# Nanobody variants against an SCP2 sterol-binding domain protein

The target is an SCP2 sterol-binding domain-containing protein from an Anaerolineae bacterium.

Target sequence: MAVFATSDDFYAVMQVIFDRLIADPGATKDFQSRKMIVRIKGTDPDVEIWLNGKTNPIQASIGPQPGRADLDLLLAVDLLHRILTDQESLRAAFMDGRLKVSGNVFRAMQLADLFRKIEAIYPDVMREQGYAV

Starting nanobody, numbered sequentially along the chain: QVQLQESGGGLVQPGGSLRLSCAASGDVSSINVMGWYRQSPGKQRELVATINIDGITYHVYSVKGRFTISRENAKNAWYLQMNSLKPEDTGVYYCHARRLGRPSSWGQGTQVTVSS

Backbone model:
């Protein structure tokens, strides 16, 4: 059974996460300094998130957006969940092909701090949103 | 299935207050999290607030301190008290019932307009 039954369920959690991160400037400072636009596409369910690090504060958007991203990430939503609950390594998922990266792959390594910041609050947000984690 | 009906929207001046209501019917015991969302013209539907079955709430930063989500178990009803309203709060407000392991349900929406 997929962790999120629908894209709306996933988006509800991610909107809480991004609202908290953006309200804390220290949490997004590193990502903002990288000056990149990242698109994350998830499967099962099909989801899309855009993170714009070229603005102050950074902007997070859900669903398809016009324009080009500097990096595209593609992974199963359940894999993202396992990464954010420290059950899988982001690097390991990239190395074995379960996380696909398009664009400047060298810049993809610069996302590690942002993912650590998300991971730090994700289990709490999930529990508050009614999930067992 | 869960059916949701919002009410309480309207036109109000800046600084005013409104209370939105969401009445739930059907398989209400399956509701794990109730949320309020809003959609302004030309923008994505955005989260406003949530409340889980343990009564733990979350309010987005832009409304924290001004809006309060609550529930009344005896009536299967949820509320959004909106104080100190601003023009940027204008939009259609939806209640949203999230159900563990099942598709969520949306209400039809109620219009809130904040204008002088």
């Amino acid at each position: 059974m997929a962790v999120f039954a629908t894209s709306d369920d996933f988006y509800a959690v991610m909107q809480v996460i991004f609202d908290r991160l953006i309200a804390d400037p220290g949490a997004t400072k590193d990502f903002q300094s990288r000056k990149m636009i990242v698109r994350i596409k998830g499967t099962d369910p099909d989801v899309e998130i855009w993170l714009n690090g070229k603005t102050n504060p950074i902007q997070a958007s859900i669903g398809p957006q016009p324009g080009r991203a500097d990096l595209d990430l593609l992974l199963a939503v359940d894999l993202l969940h396992r990464i954010l609950t420290d059950q899988e390594s982001l690097r390991a998922a990239f190395m074995d092909g379960r996380l696909k990266v398009s664009g400047n792959v060298f810049r993809a390594m610069q996302l590690a701090d942002l993912f650590r910041k998300i991971e730090a609050i994700y289990p709490d947000v999930m529990r508050e949103q009614g999930y067992a984690v | 299935q869960v059916q949701l009906q919002e009410s309480g929207g309207g036109l109000v001046q800046p600084g005013g207050s409104l209370r939105l209501s969401c009445a739930a019917s059907g398989d209400v015991s399956s509701i794990n999290v109730m949320g309020w969302y809003r959609q302004s013209p030309g923008k994505q539907r955005e989260l406003v607030a949530t409340i889980n079955i343990d009564g733990i709430t979350y309010h987005v930063y832009s409304v924290k301190g001004r809006f309060t989500i609550s529930r009344e178990n005896a009536k299967n009803a949820w509320y959004l008290q909106m104080n100190s309203l601003k023009p940027e709060d204008t939009g259609v407000y939806y209640c949203h019932a999230r159900r563990l392991g099942r598709p969520s349900s949306w209400g039809q929406g109620t219009q809130v307009t904040v204008s002088s």

All structures and binding effects here come from computation, not measurement.

## 1. Asn52Ser and Tyr58His

Would Asn52Ser with Tyr58His help or hurt the predicted interaction? It would help greatly, and this variant becomes the baseline.

In the binder's CDR2, Ser52 only grazes target Glu128, whose backbone Asn52 hydrogen-bonded. His58 keeps tyrosine's packing against target Val16 and Asp19 and its hydrogen bond to Asp19, but leaves Arg20. The pose shifts: binder Arg45 gains a salt bridge to target Asp8, and binder Tyr37 and Leu47 settle against target Ala12, while some other framework contacts go. The smaller side chains may allow better seating, though neither can be credited alone.

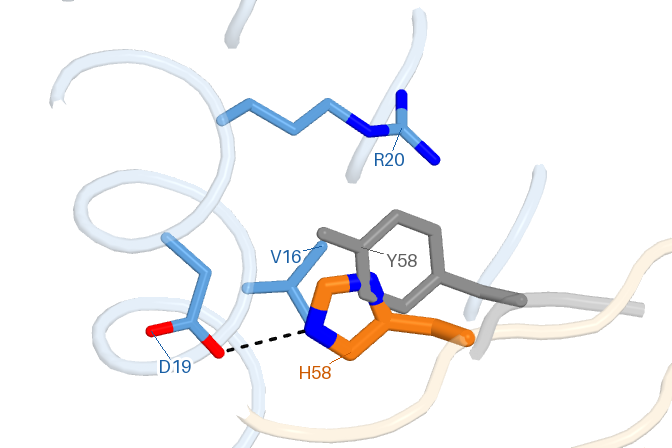
Tyr58His beside target Val16, Asp19 and Arg20, with the old side chain gray, the new one orange and the target's residues blue. The close-ups each come from a single predicted structure, whose polar contacts are dashed; the text follows the consensus of the predictions, so the two can differ.

## 2. Ile56Arg and Gly101Arg

How do Ile56Arg and Gly101Arg rate for predicted binding? They are most likely very harmful, and the baseline stays.

Binder Ile56 rests against target Glu128, while Gly101 in CDR3 has no steady contact. The variant has no reliable pose. Arginine should suit a nearby glutamate, so losing glycine's flexibility may be the problem, but the contacts cannot tell us.

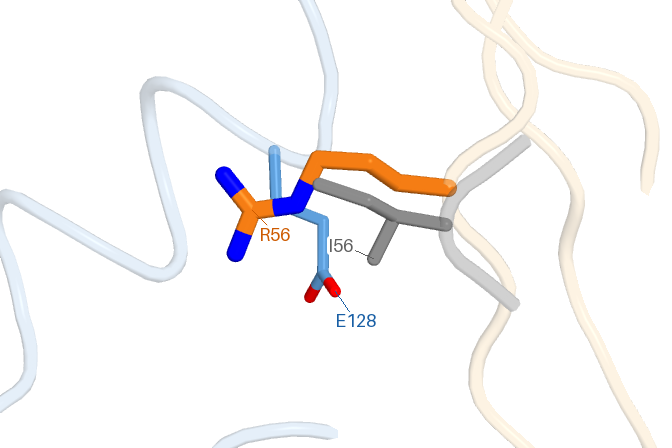
Ile56Arg beside target Glu128.

## 3. Ile56Arg and Arg102Glu

Do Ile56Arg and Arg102Glu make the modelled binder stickier? No, it is about equally sticky, so neither is kept.

Binder Arg56 still packs against target Glu128 and adds salt bridges to it and Asp124, but approaches the target's positive Arg20. Binder position 102 has no steady contact either way. Repulsion, or the charge reversal in CDR3, may offset the new bridges.

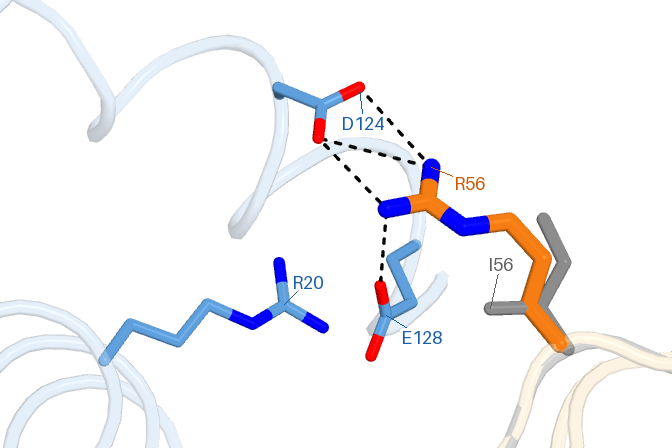
Ile56Arg with target Arg20, Asp124 and Glu128.

## 4. Thr50Leu and Ser52Lys

Are Thr50Leu and Ser52Lys expected to enhance or reduce affinity? They are expected to reduce it sharply and are discarded.

Binder Thr50 packs against target Gln129 and hydrogen-bonds to it. Leucine lacks the hydroxyl for that bond, and lysine may crowd the space where binder Ser52 skims target Glu128. No dependable binding arrangement emerges.

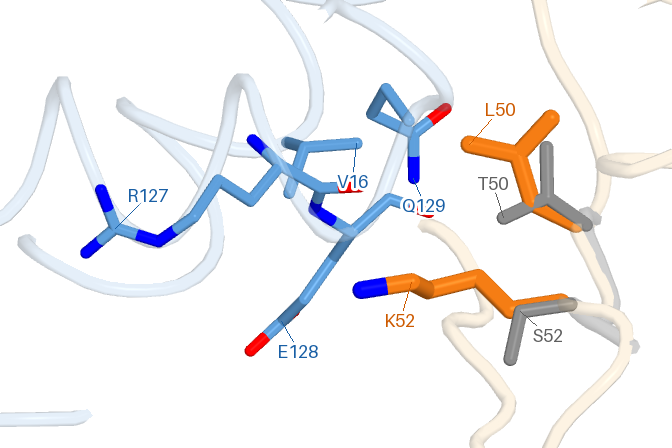
Thr50Leu and Ser52Lys laid onto the baseline pose, with target Val16, Arg127, Glu128 and Gln129.

## 5. Val33Leu and Ser52Asp

Are Val33Leu and Ser52Asp favourable or unfavourable for predicted binding? They are strongly unfavourable, leaving the baseline unchanged.

Val33, in the binder's CDR1, lies against target Gln129. Leucine may fit less well there, and aspartate at binder position 52 would bring negative charge toward target Glu128. With the pose uncertain, both explanations are inferences.

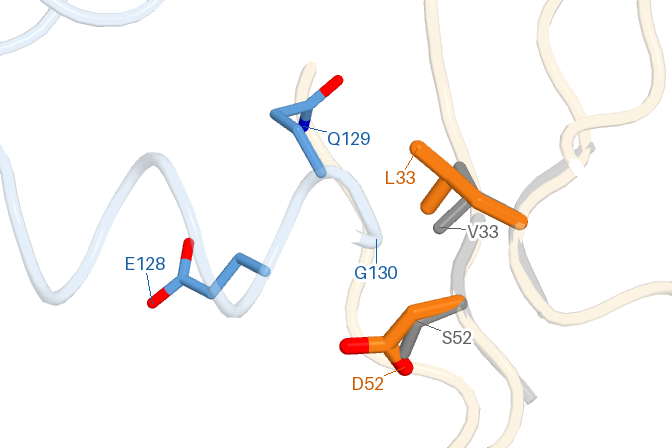
Val33Leu and Ser52Asp laid onto the baseline pose, near target Glu128, Gln129 and Gly130.

## 6. Ile56Val and Arg98Tyr

Is it true or false that Ile56Val with Arg98Tyr weakens predicted binding? True, by a wide margin, and the pair is dropped.

Arg98, in the binder's CDR3, forms a salt bridge with target Asp9, hydrogen-bonds to Tyr131 and the Gln129 backbone, and packs against Gly130 and Tyr131. It thus links a target helix to a loop. Tyrosine cannot supply the charge, while valine shortens the binder's reach toward target Glu128. No convincing pose results.

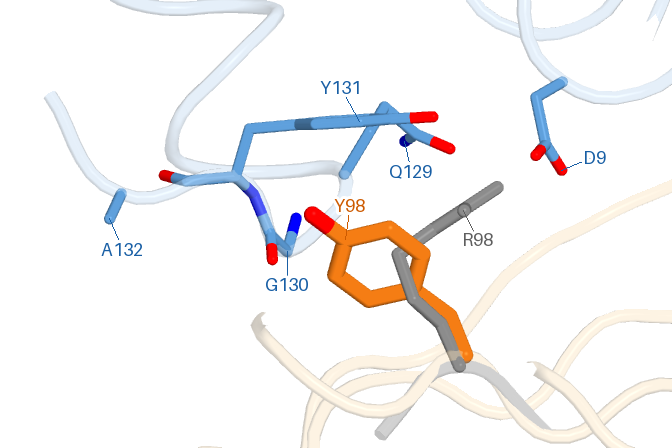
Arg98Tyr laid onto the baseline pose, with target Asp9, Gln129, Gly130, Tyr131 and Ala132.

## 7. Val33His and His96Gln

Would Val33His with His96Gln help or hurt the modelled interaction? It would hurt, so the baseline holds.

Binder His33 stays against target Gln129 and adds a hydrogen bond to the Glu128 backbone. In CDR3, Gln96 loses histidine's faint contact with target Asp9. Binder Ser52 and Leu100 gain packing, but binder Tyr61 loses its backbone bond to target Asp19, and binder Trp106 stops packing on target Asp8. Gains on one side may come at the other's expense.

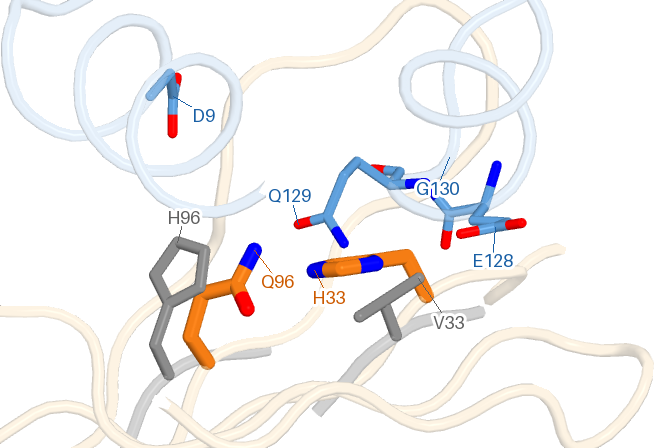
Val33His and His96Gln with target Asp9, Glu128, Gln129 and Gly130.

## 8. Ser52Glu and Arg98Glu

How do Ser52Glu and Arg98Glu rate as changes to predicted binding? They are most likely severely harmful and are not retained.

The variant cannot be placed reliably. In the baseline arrangement, binder Glu52 would face target Glu128, and binder Glu98 would face target Asp9 in place of a salt bridge. Repulsion is plausible at both sites.

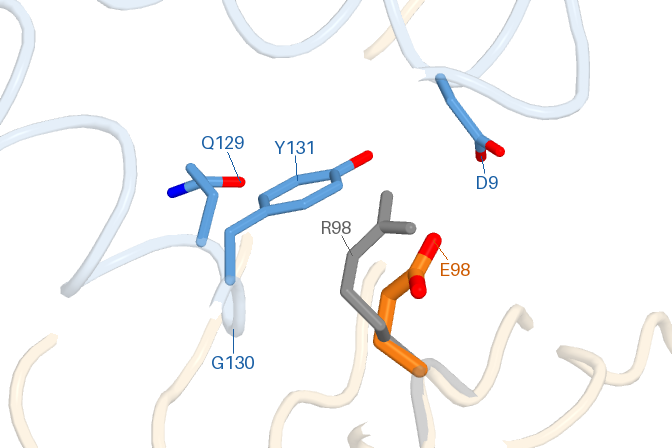
Arg98Glu laid onto the baseline pose, near target Asp9, Gln129, Gly130 and Tyr131.

## 9. Ile56Arg and Thr57Ile

Do Ile56Arg and Thr57Ile make the binder stickier in the prediction? Yes, stickier, and both enter the new baseline.

Binder Arg56 again adds salt bridges to target Asp124 and Glu128, despite nearby Arg20. Binder position 57 has no steady target contact before or after. Since the same bridges bring no net gain in variant 3, contacts alone do not explain the difference. Isoleucine might help shape CDR2.

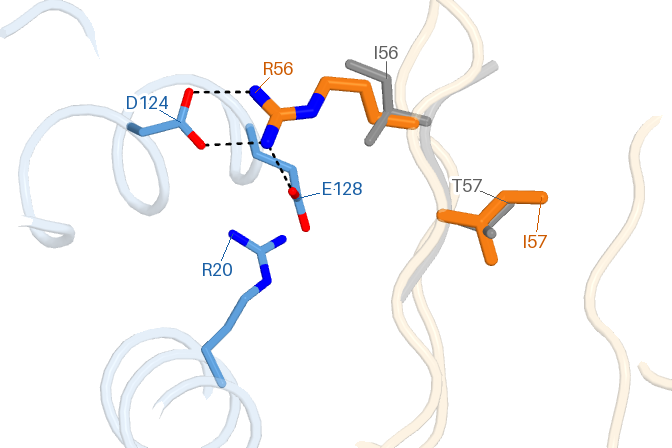
Ile56Arg and Thr57Ile with target Arg20, Asp124 and Glu128.

## 10. Thr50Val and Arg56Asn

Should Thr50Val with Arg56Asn enhance or reduce affinity? A large reduction is expected, so the baseline stands.

Valine resembles threonine in shape but lacks its hydroxyl, and binder Val50 loses the hydrogen bond to target Gln129 and most of the packing. Binder Asn56 still lies against target Glu128 but forms neither salt bridge. Binder Leu47 also loses its backbone bond to target Gln15, although binder Val60 now packs there. The lost polar contacts probably account for the decline.

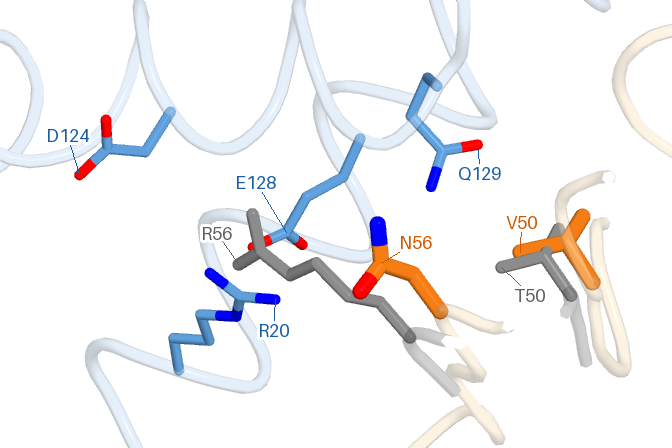
Arg56Asn and Thr50Val with target Arg20, Asp124, Glu128 and Gln129.

## 11. Arg56Ile and Arg98Pro

Are Arg56Ile and Arg98Pro favourable for modelled binding? They are highly unfavourable and are set aside.

No trustworthy pose is found. The binder gives up the charges that pair with target Asp124, Glu128 and Asp9, and proline may distort CDR3. Because Ile56 is tolerated in the earlier baseline, position 98 is the likelier cause.

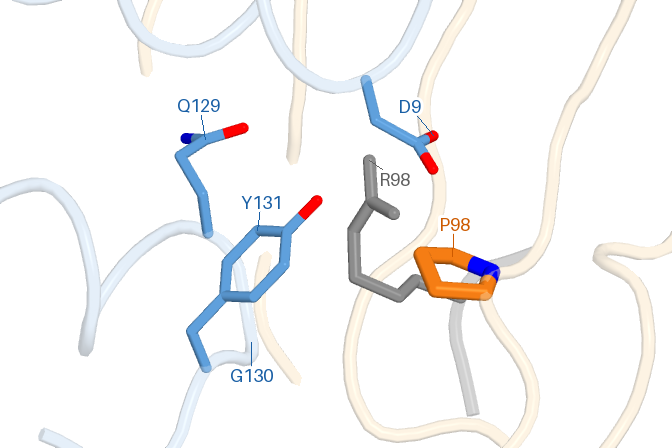
Arg98Pro laid onto the baseline pose, with target Asp9, Gln129, Gly130 and Tyr131.

## 12. His58Tyr and Arg98Ile

Is it true that His58Tyr with Arg98Ile makes a weaker predicted binder? Yes, far weaker, and neither mutation is kept.

Tyrosine restores a larger ring where binder His58 meets target Val16 and Asp19. Isoleucine at binder position 98 can neither pair with target Asp9 nor offer side-chain hydrogen bonds. Either change could contribute to the unresolved pose.

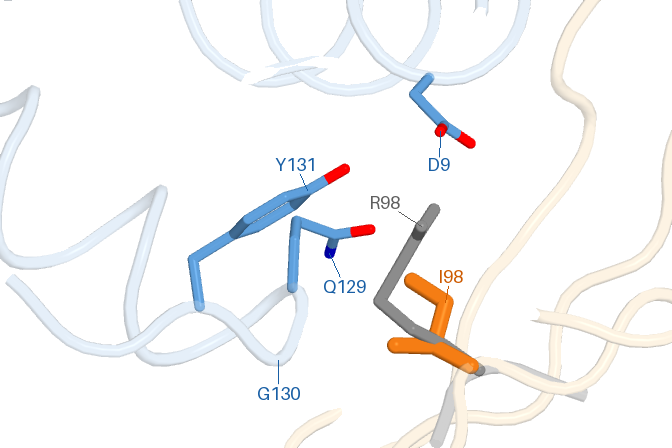
Arg98Ile laid onto the baseline pose, beside target Asp9, Gln129, Gly130 and Tyr131.

## 13. His58Tyr and Leu100Arg

Would His58Tyr with Leu100Arg help or hurt predicted binding? It would hurt badly, and the baseline remains.

Leu100, in the binder's CDR3, brushes the target loop from Gly130 to Ala132, whose uncharged side chains offer arginine no salt bridge. Binder Tyr58 may also suit the shifted pose less well than histidine. This variant's placement is too uncertain to distinguish these possibilities.

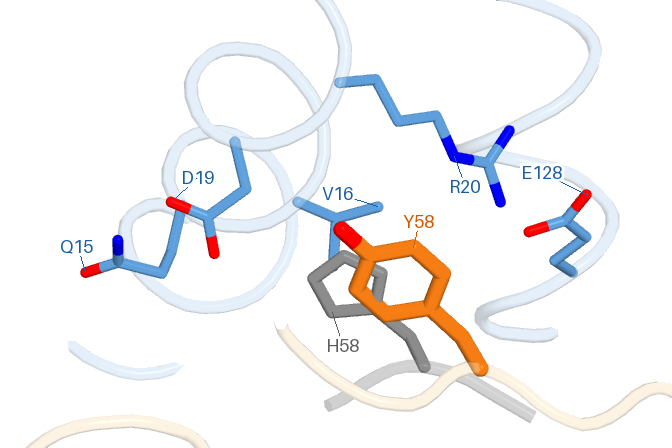
His58Tyr with target Gln15, Val16, Asp19, Arg20 and Glu128.

## 14. Arg56Tyr and Arg98Gln

How do Arg56Tyr and Arg98Gln rate for computed binding? They are most likely very damaging and are dropped.

Both replacements can hydrogen-bond, but neither carries the charge that pairs the binder with target Asp124, Glu128 and Asp9. No clear pose emerges, suggesting that polarity alone cannot replace both arginines.

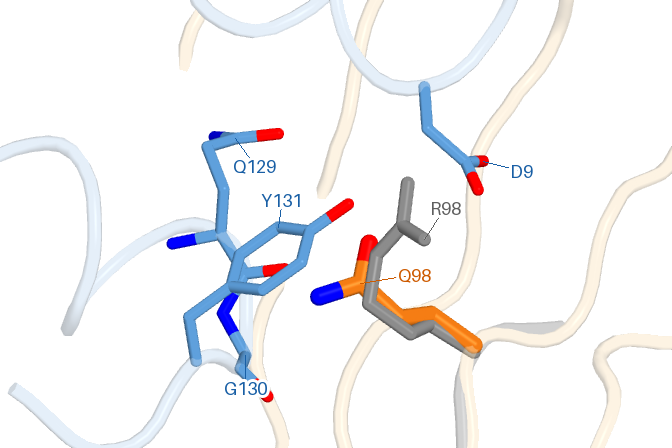
Arg98Gln laid onto the baseline pose, near target Asp9, Gln129, Gly130 and Tyr131.

## 15. Asn32Asp and Leu100Tyr

Do Asn32Asp and Leu100Tyr make the modelled binder stickier? No, much less sticky, so the baseline is retained.

Binder Asn32, in CDR1, and Leu100 both lightly touch the target loop around Gly130. These slight contacts do not explain why the pose becomes unreliable. Added negative charge near an acidic surface, or an ill-fitting ring, could be responsible.

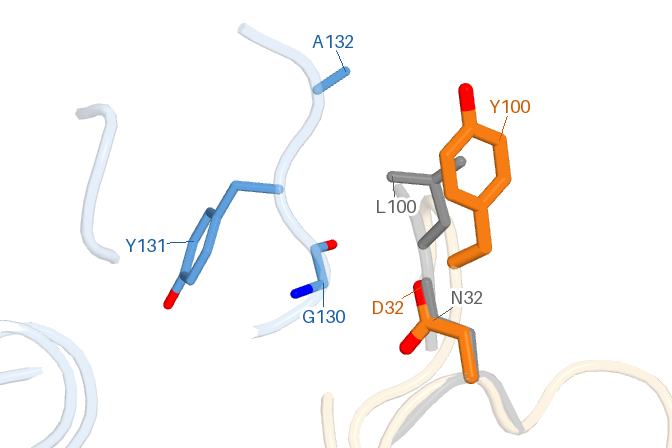
Leu100Tyr and Asn32Asp laid onto the baseline pose, with target Gly130, Tyr131 and Ala132.

## 16. Arg98Asn and Leu100Gly

Are Arg98Asn and Leu100Gly expected to raise or lower affinity? They are expected to lower it steeply and are not adopted.

The binder has no well-defined placement. Asparagine is uncharged and probably too short to span target Asp9 and Tyr131, while glycine removes the other CDR3 side chain touching the target loop.

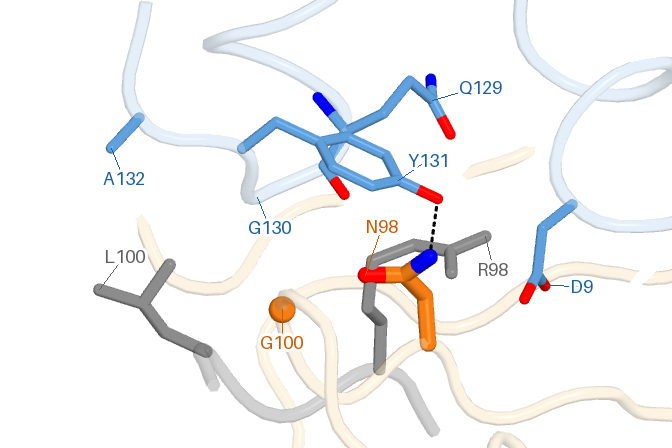
Arg98Asn and Leu100Gly with target Asp9, Gln129, Gly130, Tyr131 and Ala132.

## 17. Val33Ser and Leu100Ser

Are Val33Ser and Leu100Ser favourable or unfavourable in the prediction? They are very unfavourable, and the baseline stays.

Binder Ser33 keeps the packing on target Gln129 and bonds to the Glu128 backbone, while binder Ser100 grazes only target Gly130. Binder Ser52 gains packing on target Glu128, but framework Gln44 loses it on target Tyr11 and Ile62, as does binder Arg45 on target Asp8. The new bond apparently fails to compensate.

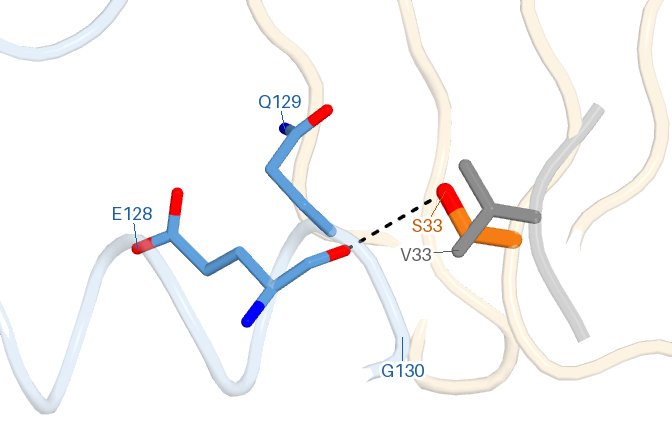
Val33Ser beside target Glu128, Gln129 and Gly130.

## 18. Val33Thr and Leu100Thr

Is it true or false that Val33Thr with Leu100Thr weakens predicted binding? True, it becomes much weaker, and both are discarded.

Binder Thr33 bonds to the target's Glu128 backbone but stops packing on Gln129, and binder Thr100 has no steady contact. Binder Gln44 loses its packing on target Tyr11, and binder Arg56 its bridge to target Asp124. Polar replacements here may unsettle the wider interface.

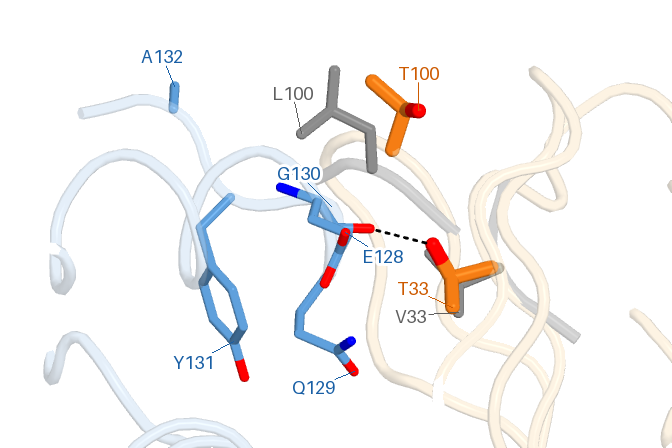
Val33Thr and Leu100Thr with target Glu128, Gln129, Gly130, Tyr131 and Ala132.

## What this target wants

The best design is variant 9, carrying Asn52Ser, Ile56Arg, Thr57Ile and Tyr58His. It has a confidently modelled interface and is predicted to bind far better than the start.

Final sequence: QVQLQESGGGLVQPGGSLRLSCAASGDVSSINVMGWYRQSPGKQRELVATISIDGRIHHVYSVKGRFTISRENAKNAWYLQMNSLKPEDTGVYYCHARRLGRPSSWGQGTQVTVSS

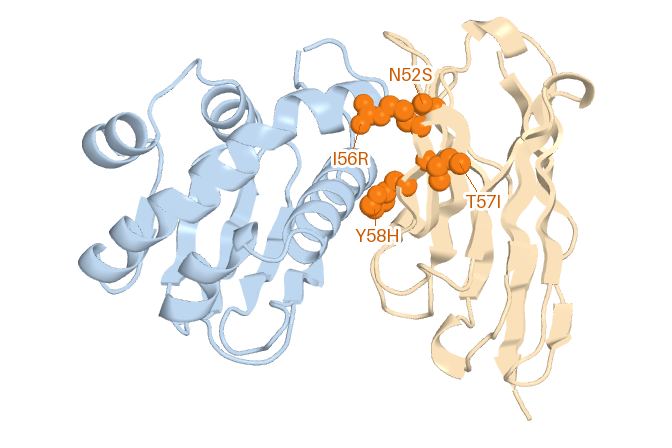
The final complex, with the target pale blue, the binder pale orange and side chains that differ from the start as orange spheres.

The predictions favour positive charge aimed at the target's acidic helices: binder Arg98 at Asp9, Arg45 at Asp8, and Arg56 at Asp124 and Glu128, the last improving the design only alongside Ile57. Around target Gln129, they favour the hydroxyl of binder Thr50, a compact nonpolar Val33 and a small, neutral Ser52. Binder His58 suits target Val16 and Asp19, and Leu100 is best left beside the target loop. Binder framework residues Tyr37, Gln44, Leu47, Tyr61 and Trp106, never mutated here, support the interface along the target helix spanning Asp8 to Asp19.

The predictions argue against replacing binder Arg98, Thr50 or Leu100, putting charge at position 52, or chasing an extra hydrogen bond at position 33 while other contacts slip. Because every variant carries two mutations, these preferences for single positions remain inferences.